Design review: a nanobody against mouse Ttpal

An arginine on a loop of mouse alpha-tocopherol transfer protein-like (Ttpal) marks this site, where it meets both CDR2 and CDR3 of the starting nanobody. Every structure and effect described here is computed, and none rests on a binding measurement.

Target sequence: MSEESDSLRTSPSVASLSENELPLPPPDPPGYVCSLTEDLVTKAREELQEKPEWRLRDVQALRDMVRKEYPYLSTSLDDAFLLRFLRARKFDYDRALQLLVNYHGCRRSWPEVFSNLRPSALKDVLNSGFLTVLPHTDPRGCHVLCIRPDRWIPSNYPITENIRAVYLTLEKLIQSEETQVNGIVILADYKGVSLSKASHFGPFIAKKVIGILQDGFPIRIKAVHIVNEPRIFKGIFAIIKPFLKEKIANRFFLHGSDLNSLHTNLPRNILPKEYGGTAGELDTASWNAVLLASEEDFVKEFCQPMPACDNLLGQPLLPEGLISDAQCDDSMRAMKSQLYSCY

Starting nanobody: QVQLQESGGGLVQPGGSLRLSCAASGFTFSSYEMSWVRQAPGEGREWVSSISSSGSTIYYADSVKGRFTIARDNVKNTLYLLMDSLKSDDTAVYYCARGYDEETYYGMDVWGQGTQVTVSS

A model of the two together, with the target as the first chain:
Amino acid sequence: MSEESDSLRTSPSVASLSENELPLPPPDPPGYVCSLTEDLVTKAREELQEKPEWRLRDVQALRDMVRKEYPYLSTSLDDAFLLRFLRARKFDYDRALQLLVNYHGCRRSWPEVFSNLRPSALKDVLNSGFLTVLPHTDPRGCHVLCIRPDRWIPSNYPITENIRAVYLTLEKLIQSEETQVNGIVILADYKGVSLSKASHFGPFIAKKVIGILQDGFPIRIKAVHIVNEPRIFKGIFAIIKPFLKEKIANRFFLHGSDLNSLHTNLPRNILPKEYGGTAGELDTASWNAVLLASEEDFVKEFCQPMPACDNLLGQPLLPEGLISDAQCDDSMRAMKSQLYSCY
Amino acid sequence: QVQLQESGGGLVQPGGSLRLSCAASGFTFSSYEMSWVRQAPGEGREWVSSISSSGSTIYYADSVKGRFTIARDNVKNTLYLLMDSLKSDDTAVYYCARGYDEETYYGMDVWGQGTQVTVSS
């Protein structure tokens, strides 16, 4: 066993695995405090199958599965961290475990995006105004992630910096239990996007980004609203669509220049004036400040050296073999076999 | 054959009340989130309220919160909007809409014909 495993890695006893069969759900531990309102607890119960009386038992079950099936995987085992994956997969243990494994595998296999992922490394993107989070949530409590490809000038920085900024933002948003339950909404403004600029987002990059969002990141995307899309957008969407699950593809709403169509879904009082709203002008500085204030947290979580054994898992599991929910059991066994051969 | 039919609109004085109904047919009503959306003359559509498939989660637009009540009867396959303290700004055609799937309150895929509400002295 390599000493290069971080101090968070322990060798659990086999006897601790039997505790998954506890007869009653334990109360929340003193270190985890549920911040959900009563309405959000009800929503989580109905939409995610989250039962407060069983929540910590379910988290413990996932923790035990990670220890048993992936003993060398470098991951947090904290209650709050694991709970994100249970919520993203409606408390299906096998699918939550697969999502957790994919989450780490994605980060290991795409260092251009995930290496040194911290706000201060992305100031060019943040200053460009390529993305922001609107200051108001929608009526259902979803944060609105606003993406503006026109703000990106390819000669200033490569497209991977935009992708890094998206995942940086998603990591910050999923820290909120409210967001874990409600999900997010994306508002993408394609005004001014040329074929030349669009060509940087080819099928290879599209497959990676879409695959990670669907099968490698514990976030619920409730809708993607496209506005001001140019005529070439159908071509762009055709590149993306083969990588979308049918359920996710059905959450793309193309509004063109019809802001009335957008306003049926996103009320004017939460939208900036650029999108026909009454919430003032689009503000990118406030979200940038939120990200920069979190610099130390990002450095601690995402800028540490990876264990060597995880690098030996550097199979193309993620670029071409990202495991879908439907393929979970067979792919899990193949990956598990490779982990043990790392010895 | 999926249909939504609104009723209950009419003319009412400011401060008055109305009850809108929406009869649903051709689908499993209890599996879908339902919404009310309104359109004032010369304006775009404005989301008013949504209710989850079970009725346990309810959302209102700020402009109607405290004055309107959404409800559903999954036995009768009927959606309701109880409107109190009506203002002239509430004058609109009110549409009943079916949500896209159980988890989302966006992407309404079936719409009723609408019922006119006019608030006028």

Residues are numbered sequentially along each chain, not by an antibody scheme. The arginine is target Arg140, and binder Tyr59, Tyr105 and Tyr106 lie against it. The site also includes the target's basic Lys90, Lys247 and Arg251, its acidic Glu46 and Glu47, and a helical stretch at Thr264 and Asn265. Each variant is made from, and compared with, the working design, meaning the best so far. All changes are in the binder.

1. The change p.Glu102Thr replaces a CDR3 glutamate that has no stable contact with the target. The modelled interface deteriorates sharply, and the nanobody can no longer be placed reliably. Lost contacts do not explain this; possibly the β-branched threonine disturbs the shape of the loop.

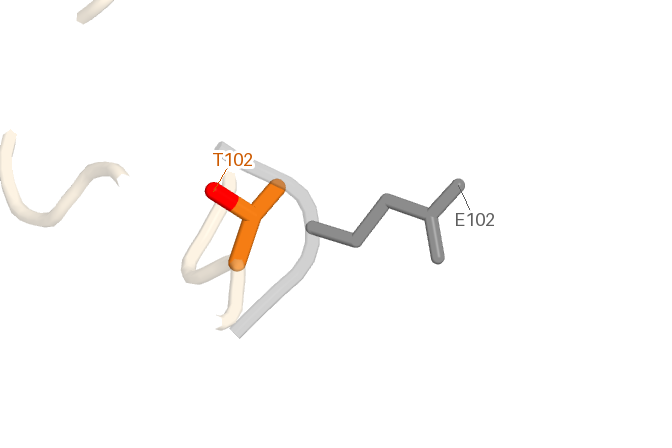
The p.Glu102Thr site, with the old side chain gray and the new one orange; target residues, blue in these close-ups, are too distant to appear here. In every panel, a dashed line is a polar contact in that particular model; only those that persist from model to model count as bonds in the text.

2. This variant pairs p.Thr57Asp in CDR2 with p.Glu103Asp in CDR3. Thr57 has no lasting contact, while Glu103 forms salt bridges to target Lys90, Lys247 and Arg251 and a backbone hydrogen bond to Lys222. The pair comes out far behind in the prediction, with no dependable binding position. A shorter acid may reach the basic residues less well, or Asp57 may be repelled by target Glu46; neither change is tested alone.

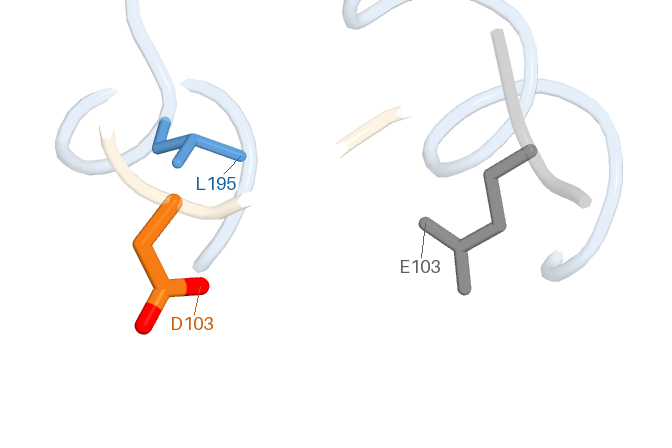
The p.Glu103Asp change with target Leu195, the old binder overlaid on the new pose.

3. Here p.Glu102Ser, p.Glu103Asp and p.Thr104Ser alter the uncontacted glutamate, its salt-bridging neighbor and a threonine that grazes target Lys222. The set is predicted to be neutral and is not kept. Asp103 holds target Lys90 and Lys247 but loses Arg251, while Ser104 gains a hydrogen bond to target Glu47 and a backbone one to Arg140. Gains may offset the loss. Aspartate is thus tolerable at 103 in this setting, which shifts suspicion in variant 2 toward Asp57.

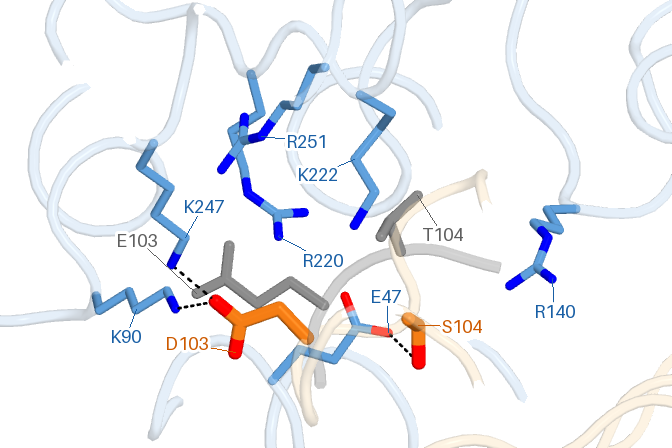
The p.Glu103Asp and p.Thr104Ser changes among target Glu47, Lys90, Arg140, Lys222, Lys247 and Arg251.

4. The change p.Thr104Ser now accompanies p.Tyr106Phe. Thr104 only brushes target Lys222, whereas Tyr106 hydrogen-bonds to target Asp138 and nestles among Arg140, Val185, Lys222, Ala223 and Asn265. The prediction is about level, so the starting design stays. Phe106 fills the same pocket and adds target Cys142, suggesting that the ring matters more than its hydroxyl. Ser104 skims target Arg251 and Phe253, and binder Ser54 and Ser56 lose their hydrogen bonds to target Glu46.

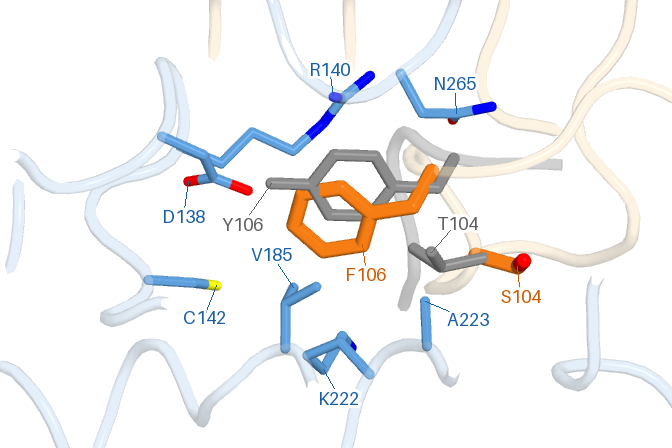
The p.Tyr106Phe and p.Thr104Ser changes with target Asp138, Arg140, Cys142, Val185, Lys222, Ala223 and Asn265.

5. This variant combines p.Arg98Lys, at a CDR3 position without steady contact, with p.Thr104Ser, where threonine lightly meets target Lys222. The modelled interface improves, and this becomes the working design. Ser104 makes a hydrogen bond to target Glu47 and a backbone one to Lys222, and binder Tyr106 reaches target Leu266. Lys98 finds no partner. Since Ser104 also occurs in neutral variants, an indirect effect of Lys98 on the loop is plausible but unproven.

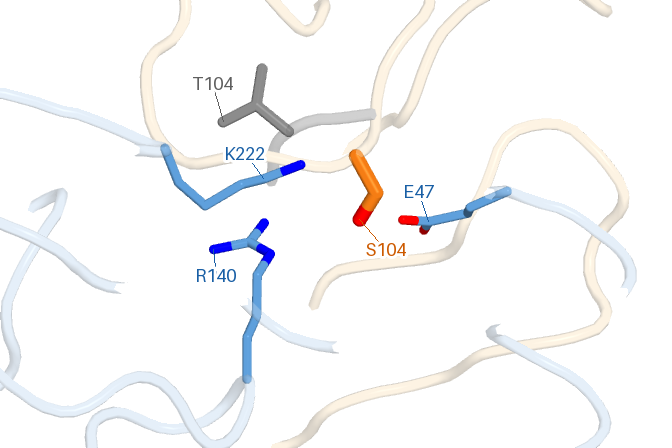
The p.Thr104Ser change beside target Glu47, Arg140 and Lys222.

6. The changes p.Glu33Ala, p.Ser50Ala, p.Ser53Trp, p.Ser56Gly and p.Ile58Thr span CDR1 and CDR2. Target Arg140 has a salt bridge from Glu33 and a hydrogen bond from Ser50; Ser56 grazes target Thr42 and Glu46, and the others make no regular contact. The result is a better predicted binder and is carried forward. Both polar links to Arg140 disappear, but binder Trp47 now rests on it, and Tyr105 hydrogen-bonds to target Glu47. Trp53 and Gly56 make only glancing contact. Packing against the arginine may substitute for pairing with its charge, though no single change can take the credit.

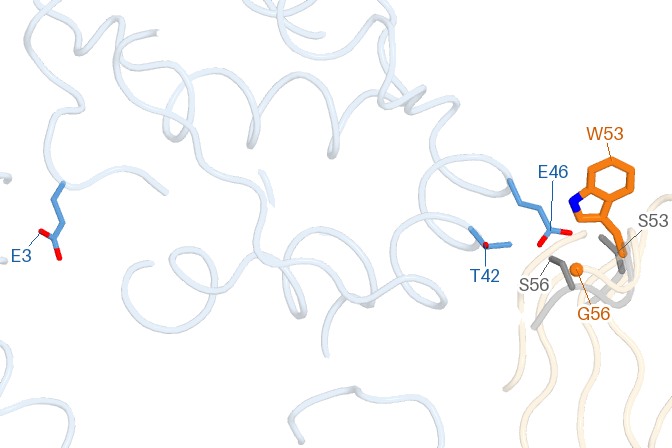
The p.Ser56Gly and p.Ser53Trp changes with target Glu3, Thr42 and Glu46.

7. Next come p.Trp53Arg, p.Thr57Met and p.Glu103Leu. Trp53 brushes target Glu46, Thr57 now hydrogen-bonds to it, and Glu103 bridges to target Lys90, Arg220 and Lys247 while lying near the like-charged Glu47. The combination is predicted to be strongly deleterious, leaving no trustworthy pose. Leucine cannot answer the basic cluster's charge, which is the likeliest cause, although the CDR2 changes may contribute.

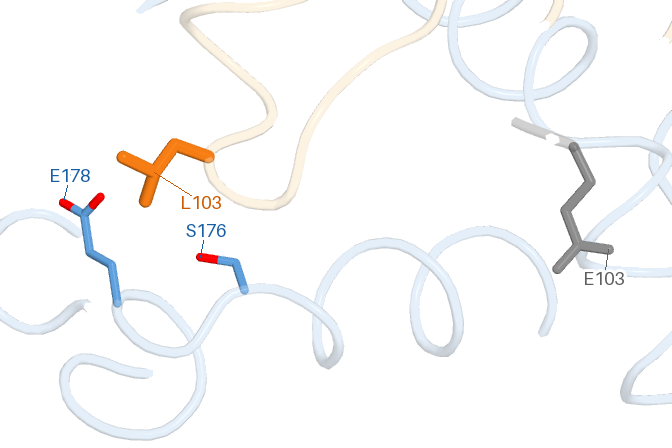
The p.Glu103Leu change with target Ser176 and Glu178, the old binder overlaid on the new pose.

8. This variant carries p.Gly56Asn, p.Tyr59Gln, p.Tyr106Phe and p.Gly107Leu. Gly56 skims target Thr42 and Glu46, and Tyr59 hydrogen-bonds to target Lys43 while leaning on Arg140. Tyr106 occupies its pocket, and Gly107 makes a backbone hydrogen bond to target Asn265. The variant is a much poorer predicted binder, with no settled placement. Phe106 is tolerated in variant 4, so crowding at 107 or loss of the Tyr59 ring seems more likely to blame; Asn56 cannot be excluded.

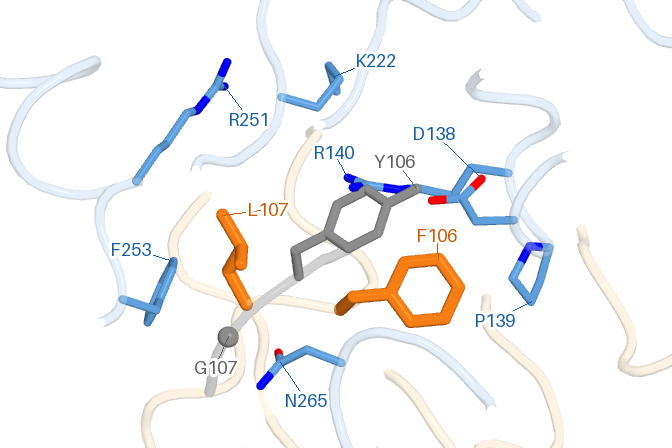
The p.Tyr106Phe and p.Gly107Leu changes with target residues including Asp138, Arg140, Lys222 and Asn265.

9. The changes are p.Ala50Val, p.Thr57Ser, p.Ser104Thr, p.Met108Phe and p.Val110Tyr. Thr57 hydrogen-bonds to target Glu46 and Met108 lies on target Thr264; the rest, now including Ser104, lack persistent contacts. This set comes out far ahead in the prediction and becomes the working design. Val50 presses on target Arg140, Phe108 covers Thr264 and Asn265, and Thr104 hydrogen-bonds to the Lys222 backbone. Ser57 touches only lightly, and Tyr110 has no steady partner. In the binder framework, Arg45 meets target Thr264, while Trp47 makes a backbone-to-backbone hydrogen bond with it and lies against Pro267. Fuller nonpolar packing probably seats the nanobody more closely, but the gain belongs to the whole set.

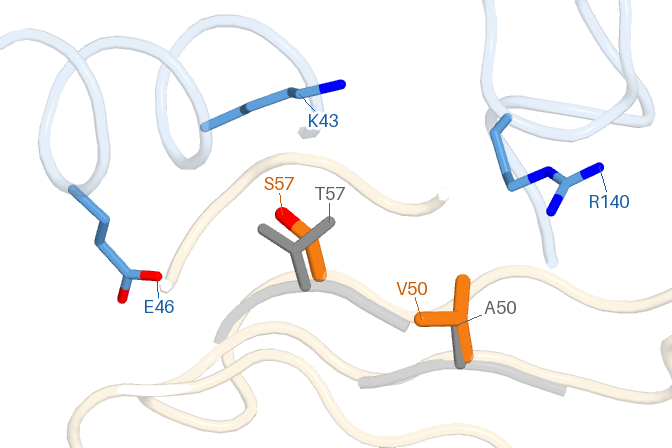
The p.Thr57Ser and p.Ala50Val changes with target Lys43, Glu46 and Arg140.

10. The single change p.Ala33Val enlarges a CDR1 residue with no stable contact. The modelled interface is essentially as good as before, and alanine stays. Valine also fails to engage the target, which probably explains the indifference.

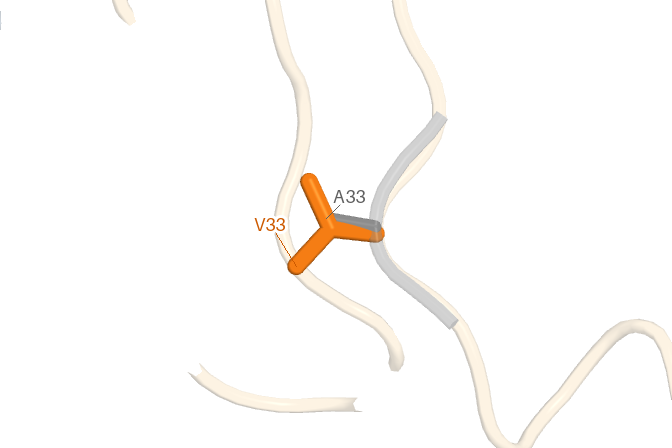
The p.Ala33Val site, with no target residue near enough to draw.

11. Here p.Gly56Ser, p.Ser57Thr and p.Thr104Ser come together. Gly56 and Ser57 graze the target helix around Glu46, and Thr104 bonds to the backbone of target Lys222. The variant comes out even in the prediction and is set aside. Ser56 rests on target Glu46, and Ser104 keeps the Lys222 bond while adding contact with Arg251. Binder Glu103, however, loses its bridges to target Lys247 and Arg251, so the effects may cancel.

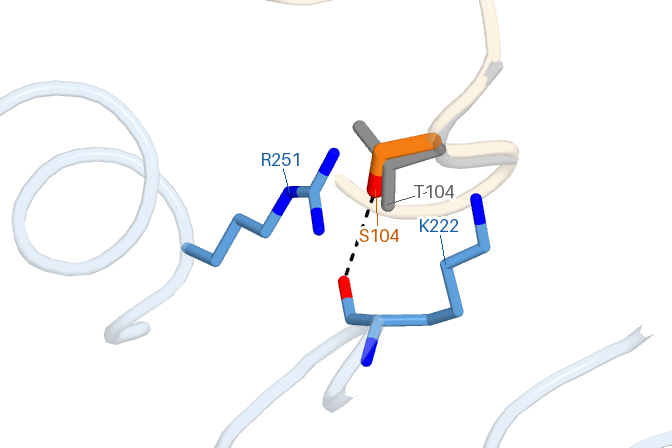
The p.Thr104Ser change beside target Lys222 and Arg251.

12. The change p.Gly56Ser is paired with p.Phe108Tyr. Gly56 brushes target Thr42 and Glu46, and Phe108 covers target Thr264 and Asn265. The predicted effect is neutral, and neither is kept. Ser56 meets target Glu46. Tyr108 stays on target Thr264 and hydrogen-bonds to its backbone, while binder Trp47 loses its own bond there, apparently an even trade.

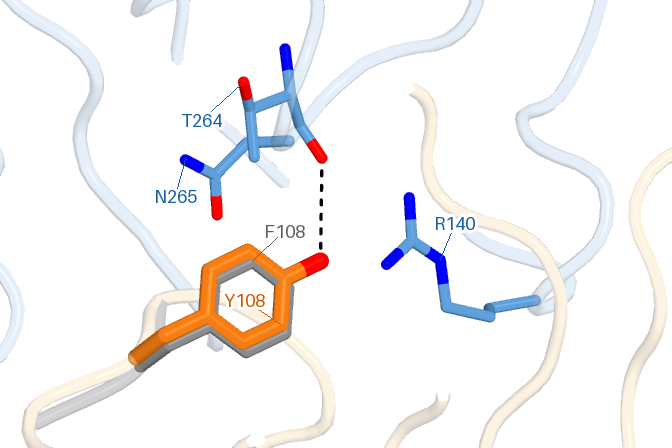
The p.Phe108Tyr change with target Arg140, Thr264 and Asn265.

13. On its own, p.Gly56Ser replaces the glycine that skirts target Thr42 and Glu46. It gives neither a better nor a poorer predicted binder, so glycine remains. Ser56 does hydrogen-bond to Glu46, but such a bond may gain little over those both groups can make with water.

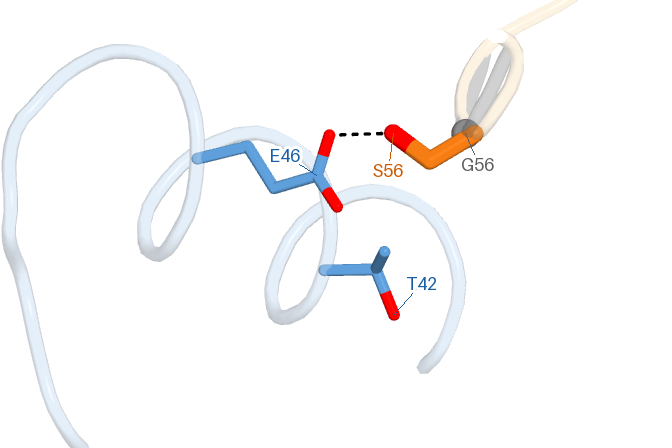
The p.Gly56Ser change beside target Thr42 and Glu46.

14. This variant joins p.Ala61Val, p.Glu102Asp and p.Phe108Tyr. Framework Ala61 has no regular contact, Glu102 now bridges to target Lys90, and Phe108 lies over target Thr264 and Asn265. The prediction scarcely moves, and the working design stands. Val61 reaches target Pro267, Asp102 pairs with Lys247 instead, and Tyr108 again bonds to the Thr264 backbone. Binder Glu103 loses target Arg220, so contacts seem to be redistributed without net benefit.

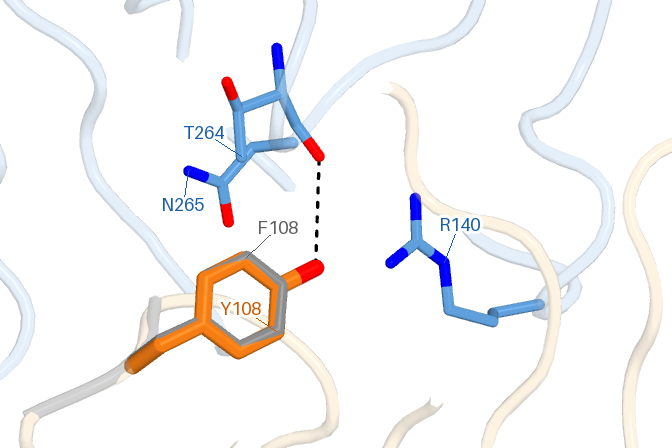
The p.Phe108Tyr change shown against target Arg140, Thr264 and Asn265.

The best design overall is variant 9, a far better predicted binder than the start. It carries p.Glu33Ala, p.Ser50Val, p.Ser53Trp, p.Ser56Gly, p.Thr57Ser, p.Ile58Thr, p.Arg98Lys, p.Met108Phe and p.Val110Tyr, with position 104 back at threonine.

Final nanobody: QVQLQESGGGLVQPGGSLRLSCAASGFTFSSYAMSWVRQAPGEGREWVSVISWSGGSTYYADSVKGRFTIARDNVKNTLYLLMDSLKSDDTAVYYCAKGYDEETYYGFDYWGQGTQVTVSS

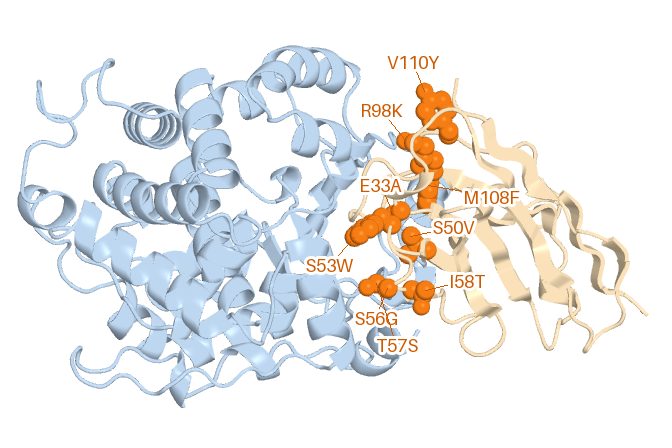
The whole final complex, with the target pale blue, the binder pale orange and side chains that differ from the start as orange spheres.

The predictions favor an acid at binder position 103, facing target Lys90, Arg220, Lys247 and Arg251, with support from binder Asp101 and Glu102. They favor an aromatic ring at 106 for the pocket at target Val185 and Ala223, and serine or threonine at 104. Around target Arg140, the preferred design supplies aromatic and nonpolar packing from Trp47, Val50, Tyr59 and Tyr105. Over target Thr264, either phenylalanine or tyrosine serves at 108.

Valine at 33 and an extra hydrogen bond from 56 bring no predicted gain. The clearest thing to avoid is threonine at 102. Leucine at 103 or 107, aspartate at 57 and loss of the Tyr59 ring also look unfavorable in the predictions, though each is seen only alongside other changes.